The target is an HPt domain-containing protein from an unclassified member of the Desulfobacteraceae. HPt domains are small helical bundles that typically relay phosphoryl groups in signalling.

Target sequence: MNLRKLSKNLGLEEEEYLELFELFVESSMEDLNKLWFAIDIASTEKVARIAHSLKGASLNLGLNEFEEIAKAIAKTARNGQLEKTAQLAKTLQEKLDNAVGC

The starting binder is an 81-residue helical miniprotein: MSEAERIRARKKRLIRIFAKLDKNRRKKIRERRENGQSEEEAEEDEENLRDLPEFVGRVLKIVSGGDADDEDIQEFKDLIN

Predicted structure:
């Protein structure tokens, strides 16, 4: 993550952006838990709604990679491709886990 | 400082950060429109503007341990108008 570029693009101090990013990760982890359940019950409506929230949050922070994954989750679910939706959710999970750091 | 006071202070700081983000992105959106904004950029800008209050609400709810209310979101909306 390029903290300096991301924060400058939004007119924020680096510390301000980092706080929003940490909260984005936490919010996204909560959404991801709900997303797994929605996929399990094959609820396209719930998948699309959760994916939209993730996309919106990603857009607001300029997180293009997260935004693209969220768009793909919604699209594949709408197309009935829930196995691919689950693969994308796993990719999102891995990226969020890496963002928490280790 | 009590935990309630600490949470309230954090919410007010986050509201100010989001308002700062909103003001700066609206300035950039205005500049893009003046300089020949693409259709893709226009759609993204509209979604960004539309979705921010929802994201603010979710963040404030997390900080409050699930107790964020409409007043917190309204304070943000008042600040950016």
């Amino acid at each position: 993550m390029n903290l300096r570029k991301l924060s400058k693009n939004l007119g924020l101090e680096e510390e301000e952006y980092l706080e929003l990013f940490e909260l984005f990760v936490e919010s996204s982890m909560e959404d991801l838990n709900k997303l797994w359940f929605a996929i399990d019950i094959a609820s396209t409506e719930k998948v699309a709604r959760i994916a939209h929230s993730l996309k919106g949050a990603s857009l607001n922070l300029g997180l293009n990679e997260f935004e693209e994954i969220a768009k793909a989750i919604a699209k594949t679910a709408r197309n009935g491709q829930l196995e691919k939706t689950a693969q994308l959710a796993k990719t999102l999970q891995e990226k969020l886990d890496n963002a928490v750091g280790c | 400082m009590s935990e309630a006071e600490r949470i309230r202070a954090r919410k007010k700081r986050l509201i100010r950060i989001f308002a700062k983000l909103d003001k700066n992105r609206r300035k950039k959106i205005r500049e893009r429109r003046e300089n020949g904004q693409s259709e893709e950029e226009a759609e993204e800008d509209e979604e960004n503007l539309r979705d921010l209050p929802e994201f603010v609400g979710r963040v404030l709810k997390i900080v409050s341990g699930g107790d964020a209310d409409d007043e917190d979101i309204q304070e943000f909306k008042d600040l950016i108008n």

The site is mostly helical. Target Leu20, Leu23, Phe24, Ala57 and Leu61 form a nonpolar patch, with acidic residues such as Glu16, Glu19 and Asp31 and the polar His52, Ser53, Lys55 and Asn60 nearby.

Each step edits the best binder so far, called the current lead. All structures and binding effects here are computed, with none measured in a lab.

## Step 1: K28P, D51W, F55M

In the starting binder, Lys28 grazes target Asn9, Asp51 hydrogen-bonds to target His52 and rests on Gly56, and Phe55 sits against target Phe24, Ala57 and Leu61. Do these edits weaken the interaction?

Prediction: Yes, severely.

Trp51 lies across target Ser53, Gly56 and Ala57 without the hydrogen bond, Met55 misses target Phe24, and Pro28 makes no lasting contact. Proline may distort the binder's first helix, and tryptophan may suit this polar spot poorly, but neither is tested alone. The starting design stays.

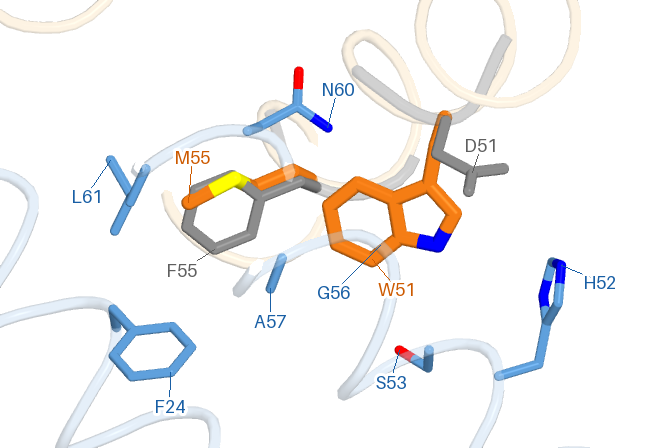
D51W and F55M near target Phe24, His52 and Ala57, with old side chains gray, new ones orange and target residues blue. Each close-up shows one of several predicted models, with close polar atoms joined by dashes; the discussion ignores those that don't recur across predictions.

## Step 2: E44V, N48V, F55T

Along the binder's second helix, Glu44 sits near the like-charged target Glu67, Asn48 touches target Leu59, and Phe55 covers the nonpolar patch. Which way do these edits shift affinity?

Prediction: Downward; affinity likely drops sharply.

Both valines touch target Leu59, but Thr55 reaches only target Ala57. Losing the large ring probably outweighs any relief from charge repulsion.

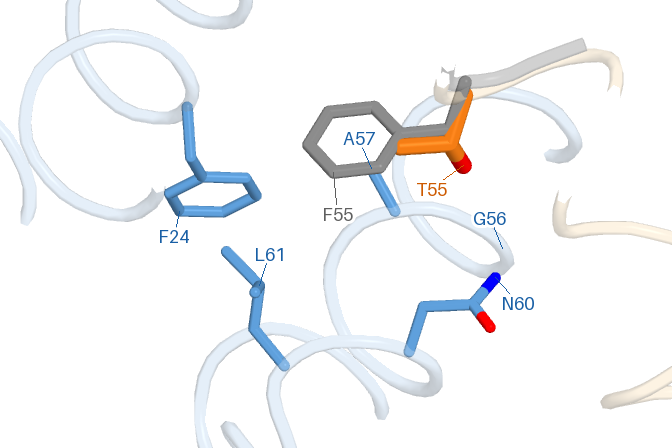
F55T beside target Phe24, Ala57 and Leu61.

## Step 3: R25H, R58K

Binder Arg25, in the first helix, hydrogen-bonds to target Asn60. Binder Arg58, in the second, hydrogen-bonds to target Ser27 and forms a salt bridge with Asp31. Where does affinity move with these edits?

Prediction: Upward, and this becomes the current lead.

His25 nestles against target Asn60, bonding to both its backbone and side chain. Binder Lys58 keeps the salt bridge and trades target Ser27 for Ser53. Binder Asn48 also gains hydrogen bonds to target Asn60, so a closer fit there may explain the pair's benefit.

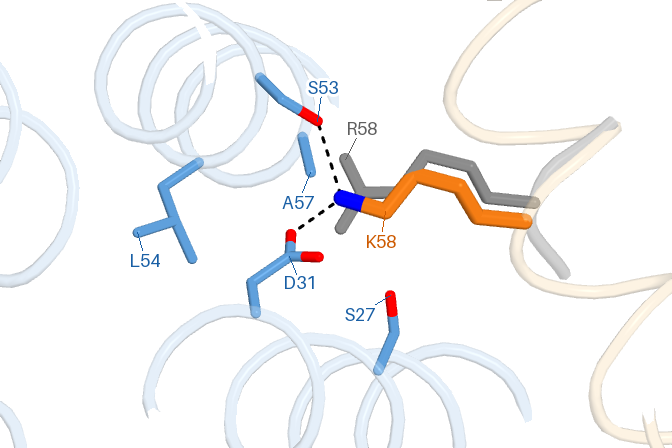
R58K among target Ser27, Asp31 and Ser53.

## Step 4: N24H, I62L, D67K

Binder Asn24 hydrogen-bonds to the target backbone at Asn9 and Leu10. Binder Ile62 lies along target Glu26, Ser27 and Glu30, while Asp67, in a binder loop, has no stable partner. Any binding penalty from these edits?

Prediction: None, and no bonus either.

His24 keeps the bond to target Asn9, Leu62 loses target Glu30, and Lys67 stays unengaged. The replacements seem to do much the same jobs. As with every tie, the current lead stays.

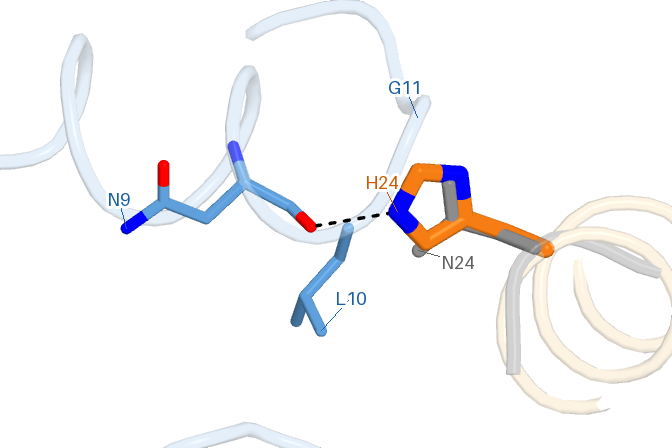
N24H beside target Asn9, Leu10 and Gly11.

## Step 5: E47D, F55I, V59M

In the binder's second helix, Glu47 touches target His52 and pairs with Lys55, Phe55 occupies the nonpolar patch, and Val59 meets target Leu23. Does binding get worse or better?

Prediction: Worse, most likely.

Asp47 keeps the salt bridge and Met59 adds target Phe24. Ile55, however, leaves target Phe24 and Leu61 and settles on Gly56, Ala57 and Asn60. Its shorter, branched shape may lack the necessary reach, though the other edits could contribute.

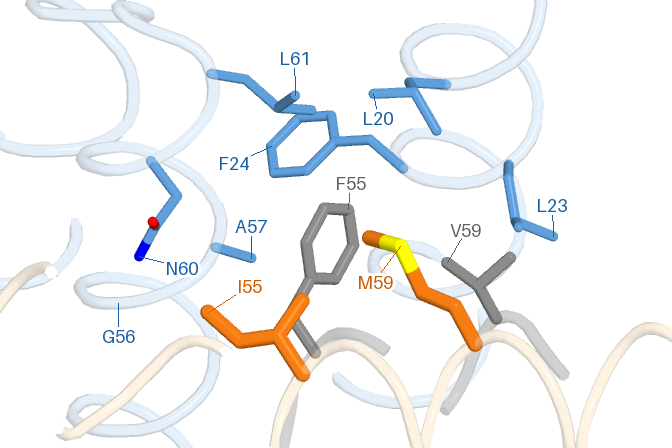
F55I and V59M with target Leu23, Phe24, Ala57 and Leu61.

## Step 6: N24H, E54D, I62L

Binder Asn24 holds the target backbone around Asn9, binder Glu54 hydrogen-bonds to target Ser53, and binder Ile62 lies on target Glu26, Ser27 and Glu30. Do the edits improve or worsen binding?

Prediction: Neither; they look neutral.

His24 and Leu62 behave as before. The shorter Asp54 loses target Ser53, suggesting that this hydrogen bond is worth little, perhaps because water can replace it.

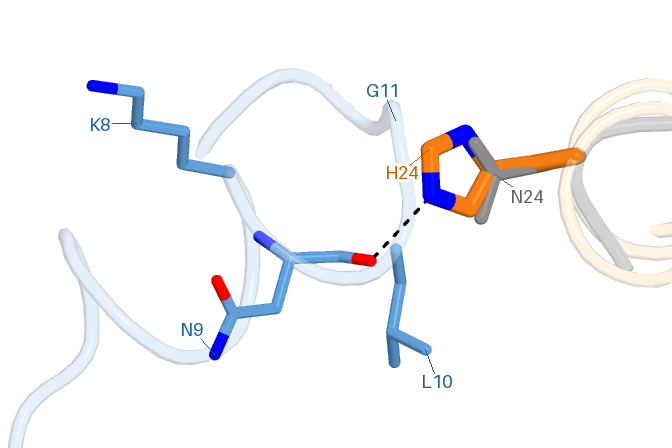
N24H with target Lys8, Asn9, Leu10 and Gly11.

## Step 7: L14S, F18E, N48G

On the binder's first helix, Leu14 touches target Glu19 and Leu23, and Phe18 touches target Leu20. Binder Asn48 leans on target Leu59 and hydrogen-bonds with Asn60. Does this trio weaken the interaction?

Prediction: Yes, drastically.

No reliable bound arrangement emerges, so the new contacts are unknown. Plausibly, serine and glutamate strip away nonpolar packing, the added negative charge repels an acidic surface, and glycine loosens the second helix.

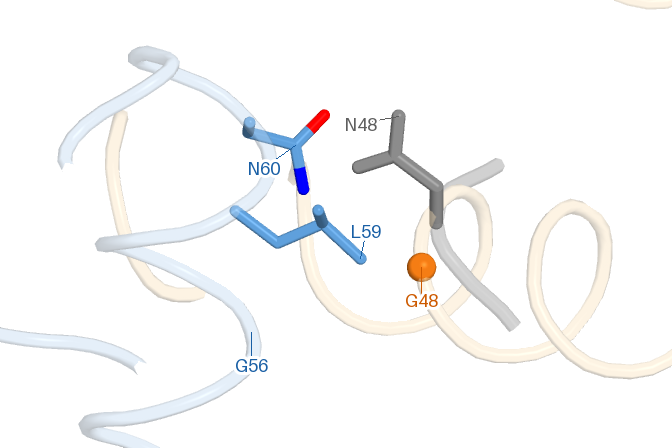
N48G, with the variant laid onto the earlier design's pose, near target Gly56, Leu59 and Asn60.

## Step 8: N24H, P53E, F76Y

Binder Asn24 bonds to the backbone of target Asn9 and Leu10. Pro53 and Phe76, in the binder's second and third helices, make no lasting target contact. In which direction does affinity shift?

Prediction: Upward; affinity likely rises, and all three edits join the current lead.

His24 bonds to the backbone of target Asn9 and touches Leu10, while Glu53 and Tyr76 stay off the target. Binder Asp51 gains a salt bridge to target Lys55, and binder Glu44 no longer sits by target Glu67 or Leu59. Removing a proline may settle the second helix. N24H brought no gain in earlier combinations, but no edit can take sole credit.

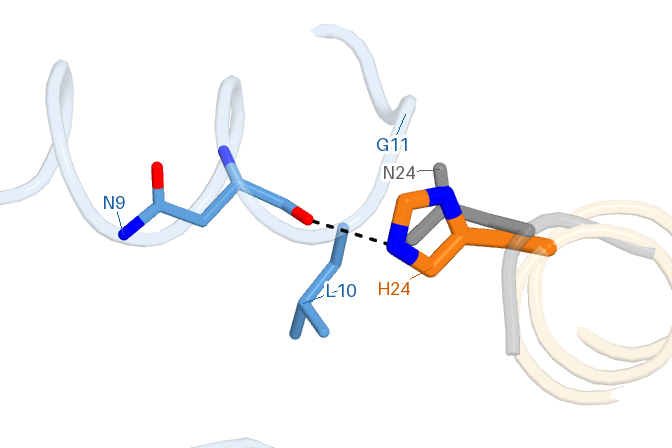
N24H against target Asn9, Leu10 and Gly11.

## Step 9: E54D, K58Q

Binder Glu54 hydrogen-bonds to target Ser53, and binder Lys58 pairs with target Asp31. Which way does affinity move?

Prediction: Nowhere; it stays about the same.

Asp54 lets go of the target, and Gln58 gives up the salt bridge while picking up target Ser53. Either the new bond compensates or the original contacts add little.

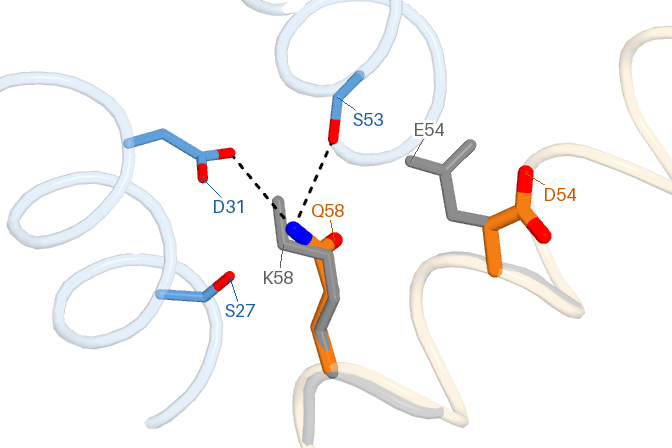
K58Q and E54D near target Ser27, Asp31 and Ser53.

## Step 10: K28Y, E47R

Binder Lys28 has no regular partner, whereas binder Glu47 hydrogen-bonds to target His52 and pairs with Lys55. Is there a binding penalty?

Prediction: No real penalty, and no bonus.

Neither new side chain engages the target, and binder Asp51 also loses its bridge to target Lys55. These charge pairs appear dispensable, as salt bridges exposed to water often are.

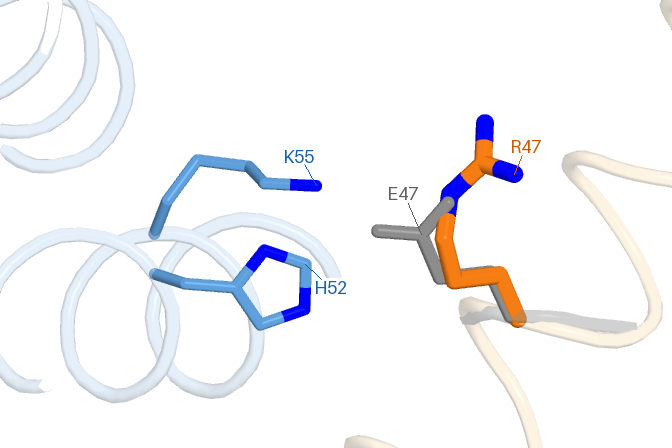
E47R with target His52 and Lys55.

## Step 11: E54R, K58R

These edits put arginine in place of binder Glu54 and Lys58, the partners of target Ser53 and Asp31. Is binding better or worse?

Prediction: Most likely neither.

Arg54 finds no stable partner, while Arg58 keeps target Asp31 and adds hydrogen bonds to Ser27. Position 54 seems to tolerate even a charge reversal. Restoring Arg58 without an evident cost also hints that His25 mattered more in step 3.

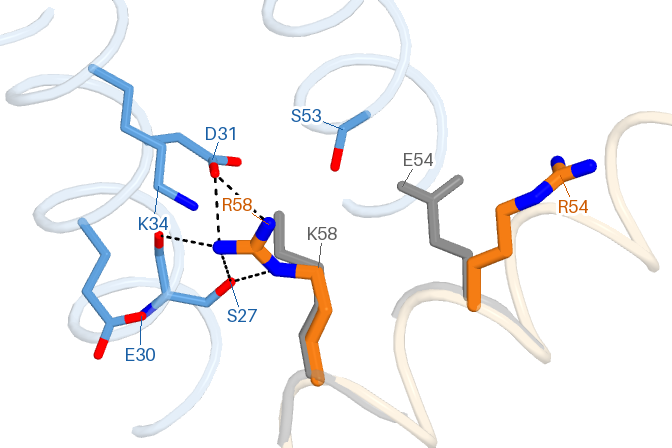
K58R and E54R around target Ser27, Asp31 and Ser53.

## Step 12: E54V, F55M, I62L

Binder Glu54 bonds to target Ser53, binder Phe55 contacts target Phe24, Ala57 and Leu61, and binder Ile62 touches target Glu26, Ser27 and Glu30. Do these edits help or hurt binding?

Prediction: Neither; the set looks neutral.

Val54 disengages and Leu62 again misses target Glu30, but Met55 keeps all of the ring's partners. Long, flexible methionine can apparently stand in for phenylalanine, which points suspicion in step 1 toward K28P or D51W.

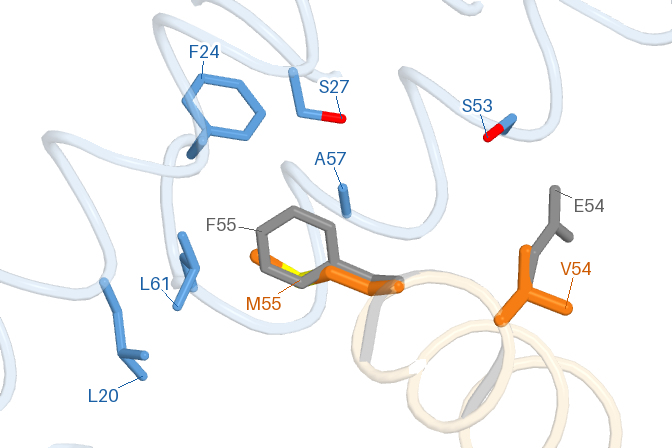
F55M and E54V with target Phe24, Ser53, Ala57 and Leu61.

## Step 13: I17V, L21A, F55S

In the binder's first helix, Ile17 touches target Leu12, Glu16 and Leu20, and Leu21 touches target Leu10. Binder Phe55 sits on the nonpolar patch. Do these smaller side chains weaken the interaction?

Prediction: Yes, by a wide margin.

Val17 keeps its partners, but Ala21 only brushes target Asn60. Ser55 bonds to the backbone of target Ala57 while losing Phe24 and Leu61, and binder His25 shifts from target Asn60 to Leu59. Lost nonpolar packing is the likely cost.

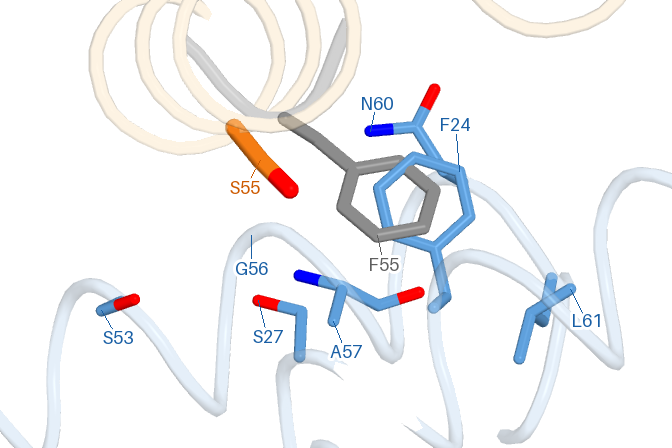
F55S near target Phe24, Gly56, Ala57 and Leu61.

## Step 14: M1P, H25K

Met1, at the binder's tip, is free of the target. Binder His25 rests on target Asn60 and bonds to its backbone and side chain. Which way does affinity shift?

Prediction: Neither way; affinity is likely unchanged.

Pro1 remains free, and Lys25 reproduces the histidine's contacts. Either side chain can donate hydrogen bonds, which may be why the swap is tolerated.

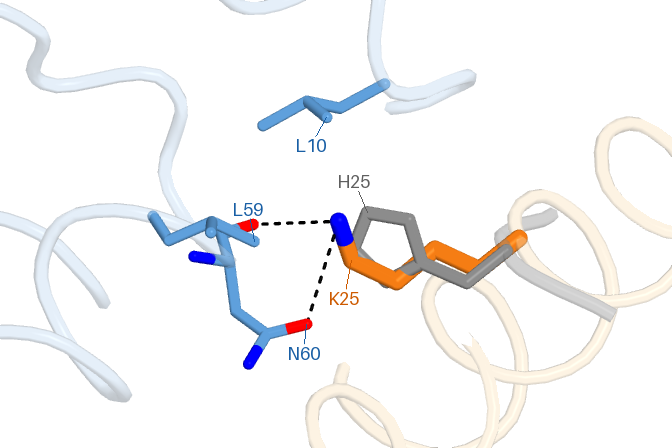
H25K beside target Leu10, Leu59 and Asn60.

## Step 15: K28E, K58R, I62L

In the binder, Lys28 is unengaged, Lys58 pairs with target Asp31, and Ile62 lies along target Glu26, Ser27 and Glu30. Where does affinity go?

Prediction: Nowhere much; it holds steady.

Glu28 skims target Asn9 and Leu62 loses target Glu30. This time Arg58 turns to target Ser53, whose bond with binder Glu54 disappears. The salt bridge to target Asp31 again seems optional.

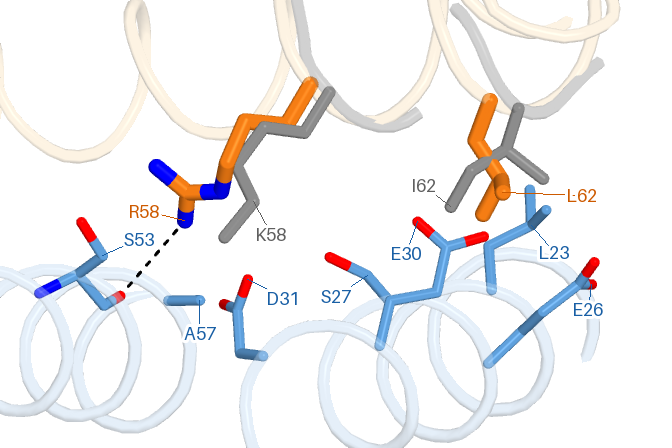
I62L and K58R with target Glu26, Ser27, Glu30, Asp31 and Ser53.

## Step 16: K28F, N48V

Binder Lys28 lacks a lasting contact, while binder Asn48 touches target Leu59 and uses its own backbone to hydrogen-bond to target Asn60. Any penalty for making both nonpolar?

Prediction: None to speak of, and no gain.

Phe28 stays off the target, and Val48 preserves both contacts, probably because neither requires a polar side chain. This makes N48V an unlikely culprit in step 2.

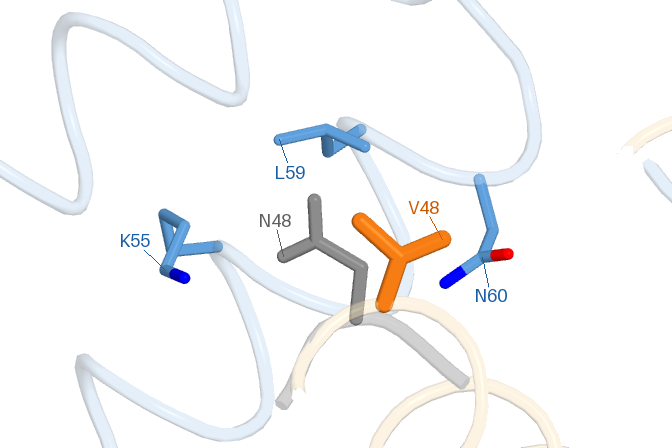
N48V near target Lys55, Leu59 and Asn60.

## Step 17: I17V, D51A, V59R

Binder Ile17 touches target Leu12, Glu16 and Leu20. Binder Asp51 engages target His52, Lys55 and Gly56, and binder Val59 rests on target Leu23. Do these edits improve or worsen binding?

Prediction: They worsen it greatly.

Val17 loses target Leu12, and Ala51 retains only target Gly56. Arg59 forms salt bridges with target Glu26 and Glu30, yet also places a bulky charged group by target Leu23. The new pairs probably cannot repay that mismatch and the lost contacts, though the blame cannot be divided among the edits.

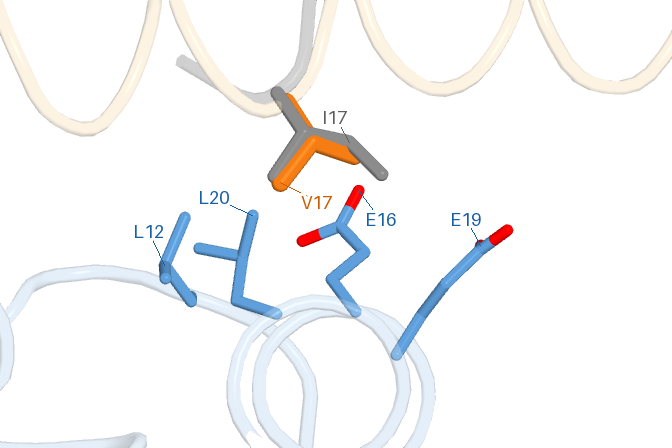
I17V among target Leu12, Glu16, Glu19 and Leu20.

## What this target wants

The best design comes from step 8. It carries N24H, R25H, P53E, R58K and F76Y, and is predicted to bind far better than the start, with a confidently modelled interface.

Final sequence: MSEAERIRARKKRLIRIFAKLDKHHRKKIRERRENGQSEEEAEEDEENLRDLEEFVGKVLKIVSGGDADDEDIQEYKDLIN

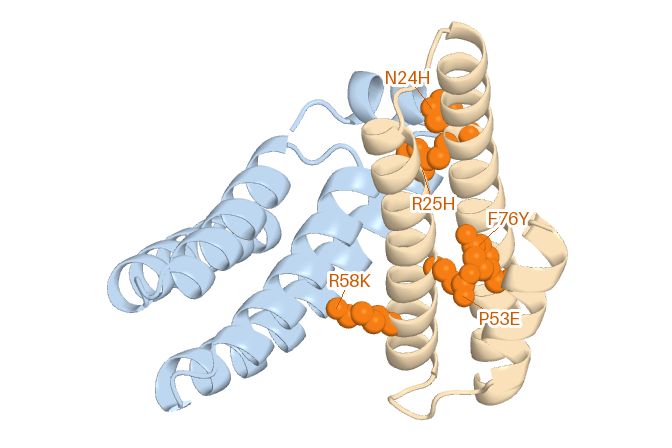
The whole final complex, with the target pale blue, the binder pale orange and side chains that differ from the start as orange spheres.

The predictions favor a nonpolar face built from two binder helices. The clearest signal is at binder position 55, where phenylalanine, or methionine in one combination, reaches target Phe24, Ala57 and Leu61. Binder Leu14, Ile17, Phe18, Leu21 and Val59 extend that face over target Leu10, Leu12, Leu20 and Leu23. They look best kept nonpolar, although they were only changed alongside other edits.

Around this core, the favored designs have histidine or lysine at binder position 25 to hydrogen-bond with target Asn60, and keep Asp51 against target His52. Binder Arg10, Arg13 and Lys20 complement target Glu19 and Glu16, but were never varied. Binder positions 47, 54 and 58 look forgiving, while 48 accepts valine and 62 accepts leucine.

The predictions argue against short or polar side chains at binder position 55, new charges on the nonpolar face and, more tentatively, proline or glycine within the contacting helices. Overall, they favor preserving nonpolar packing over adding salt bridges at its edge.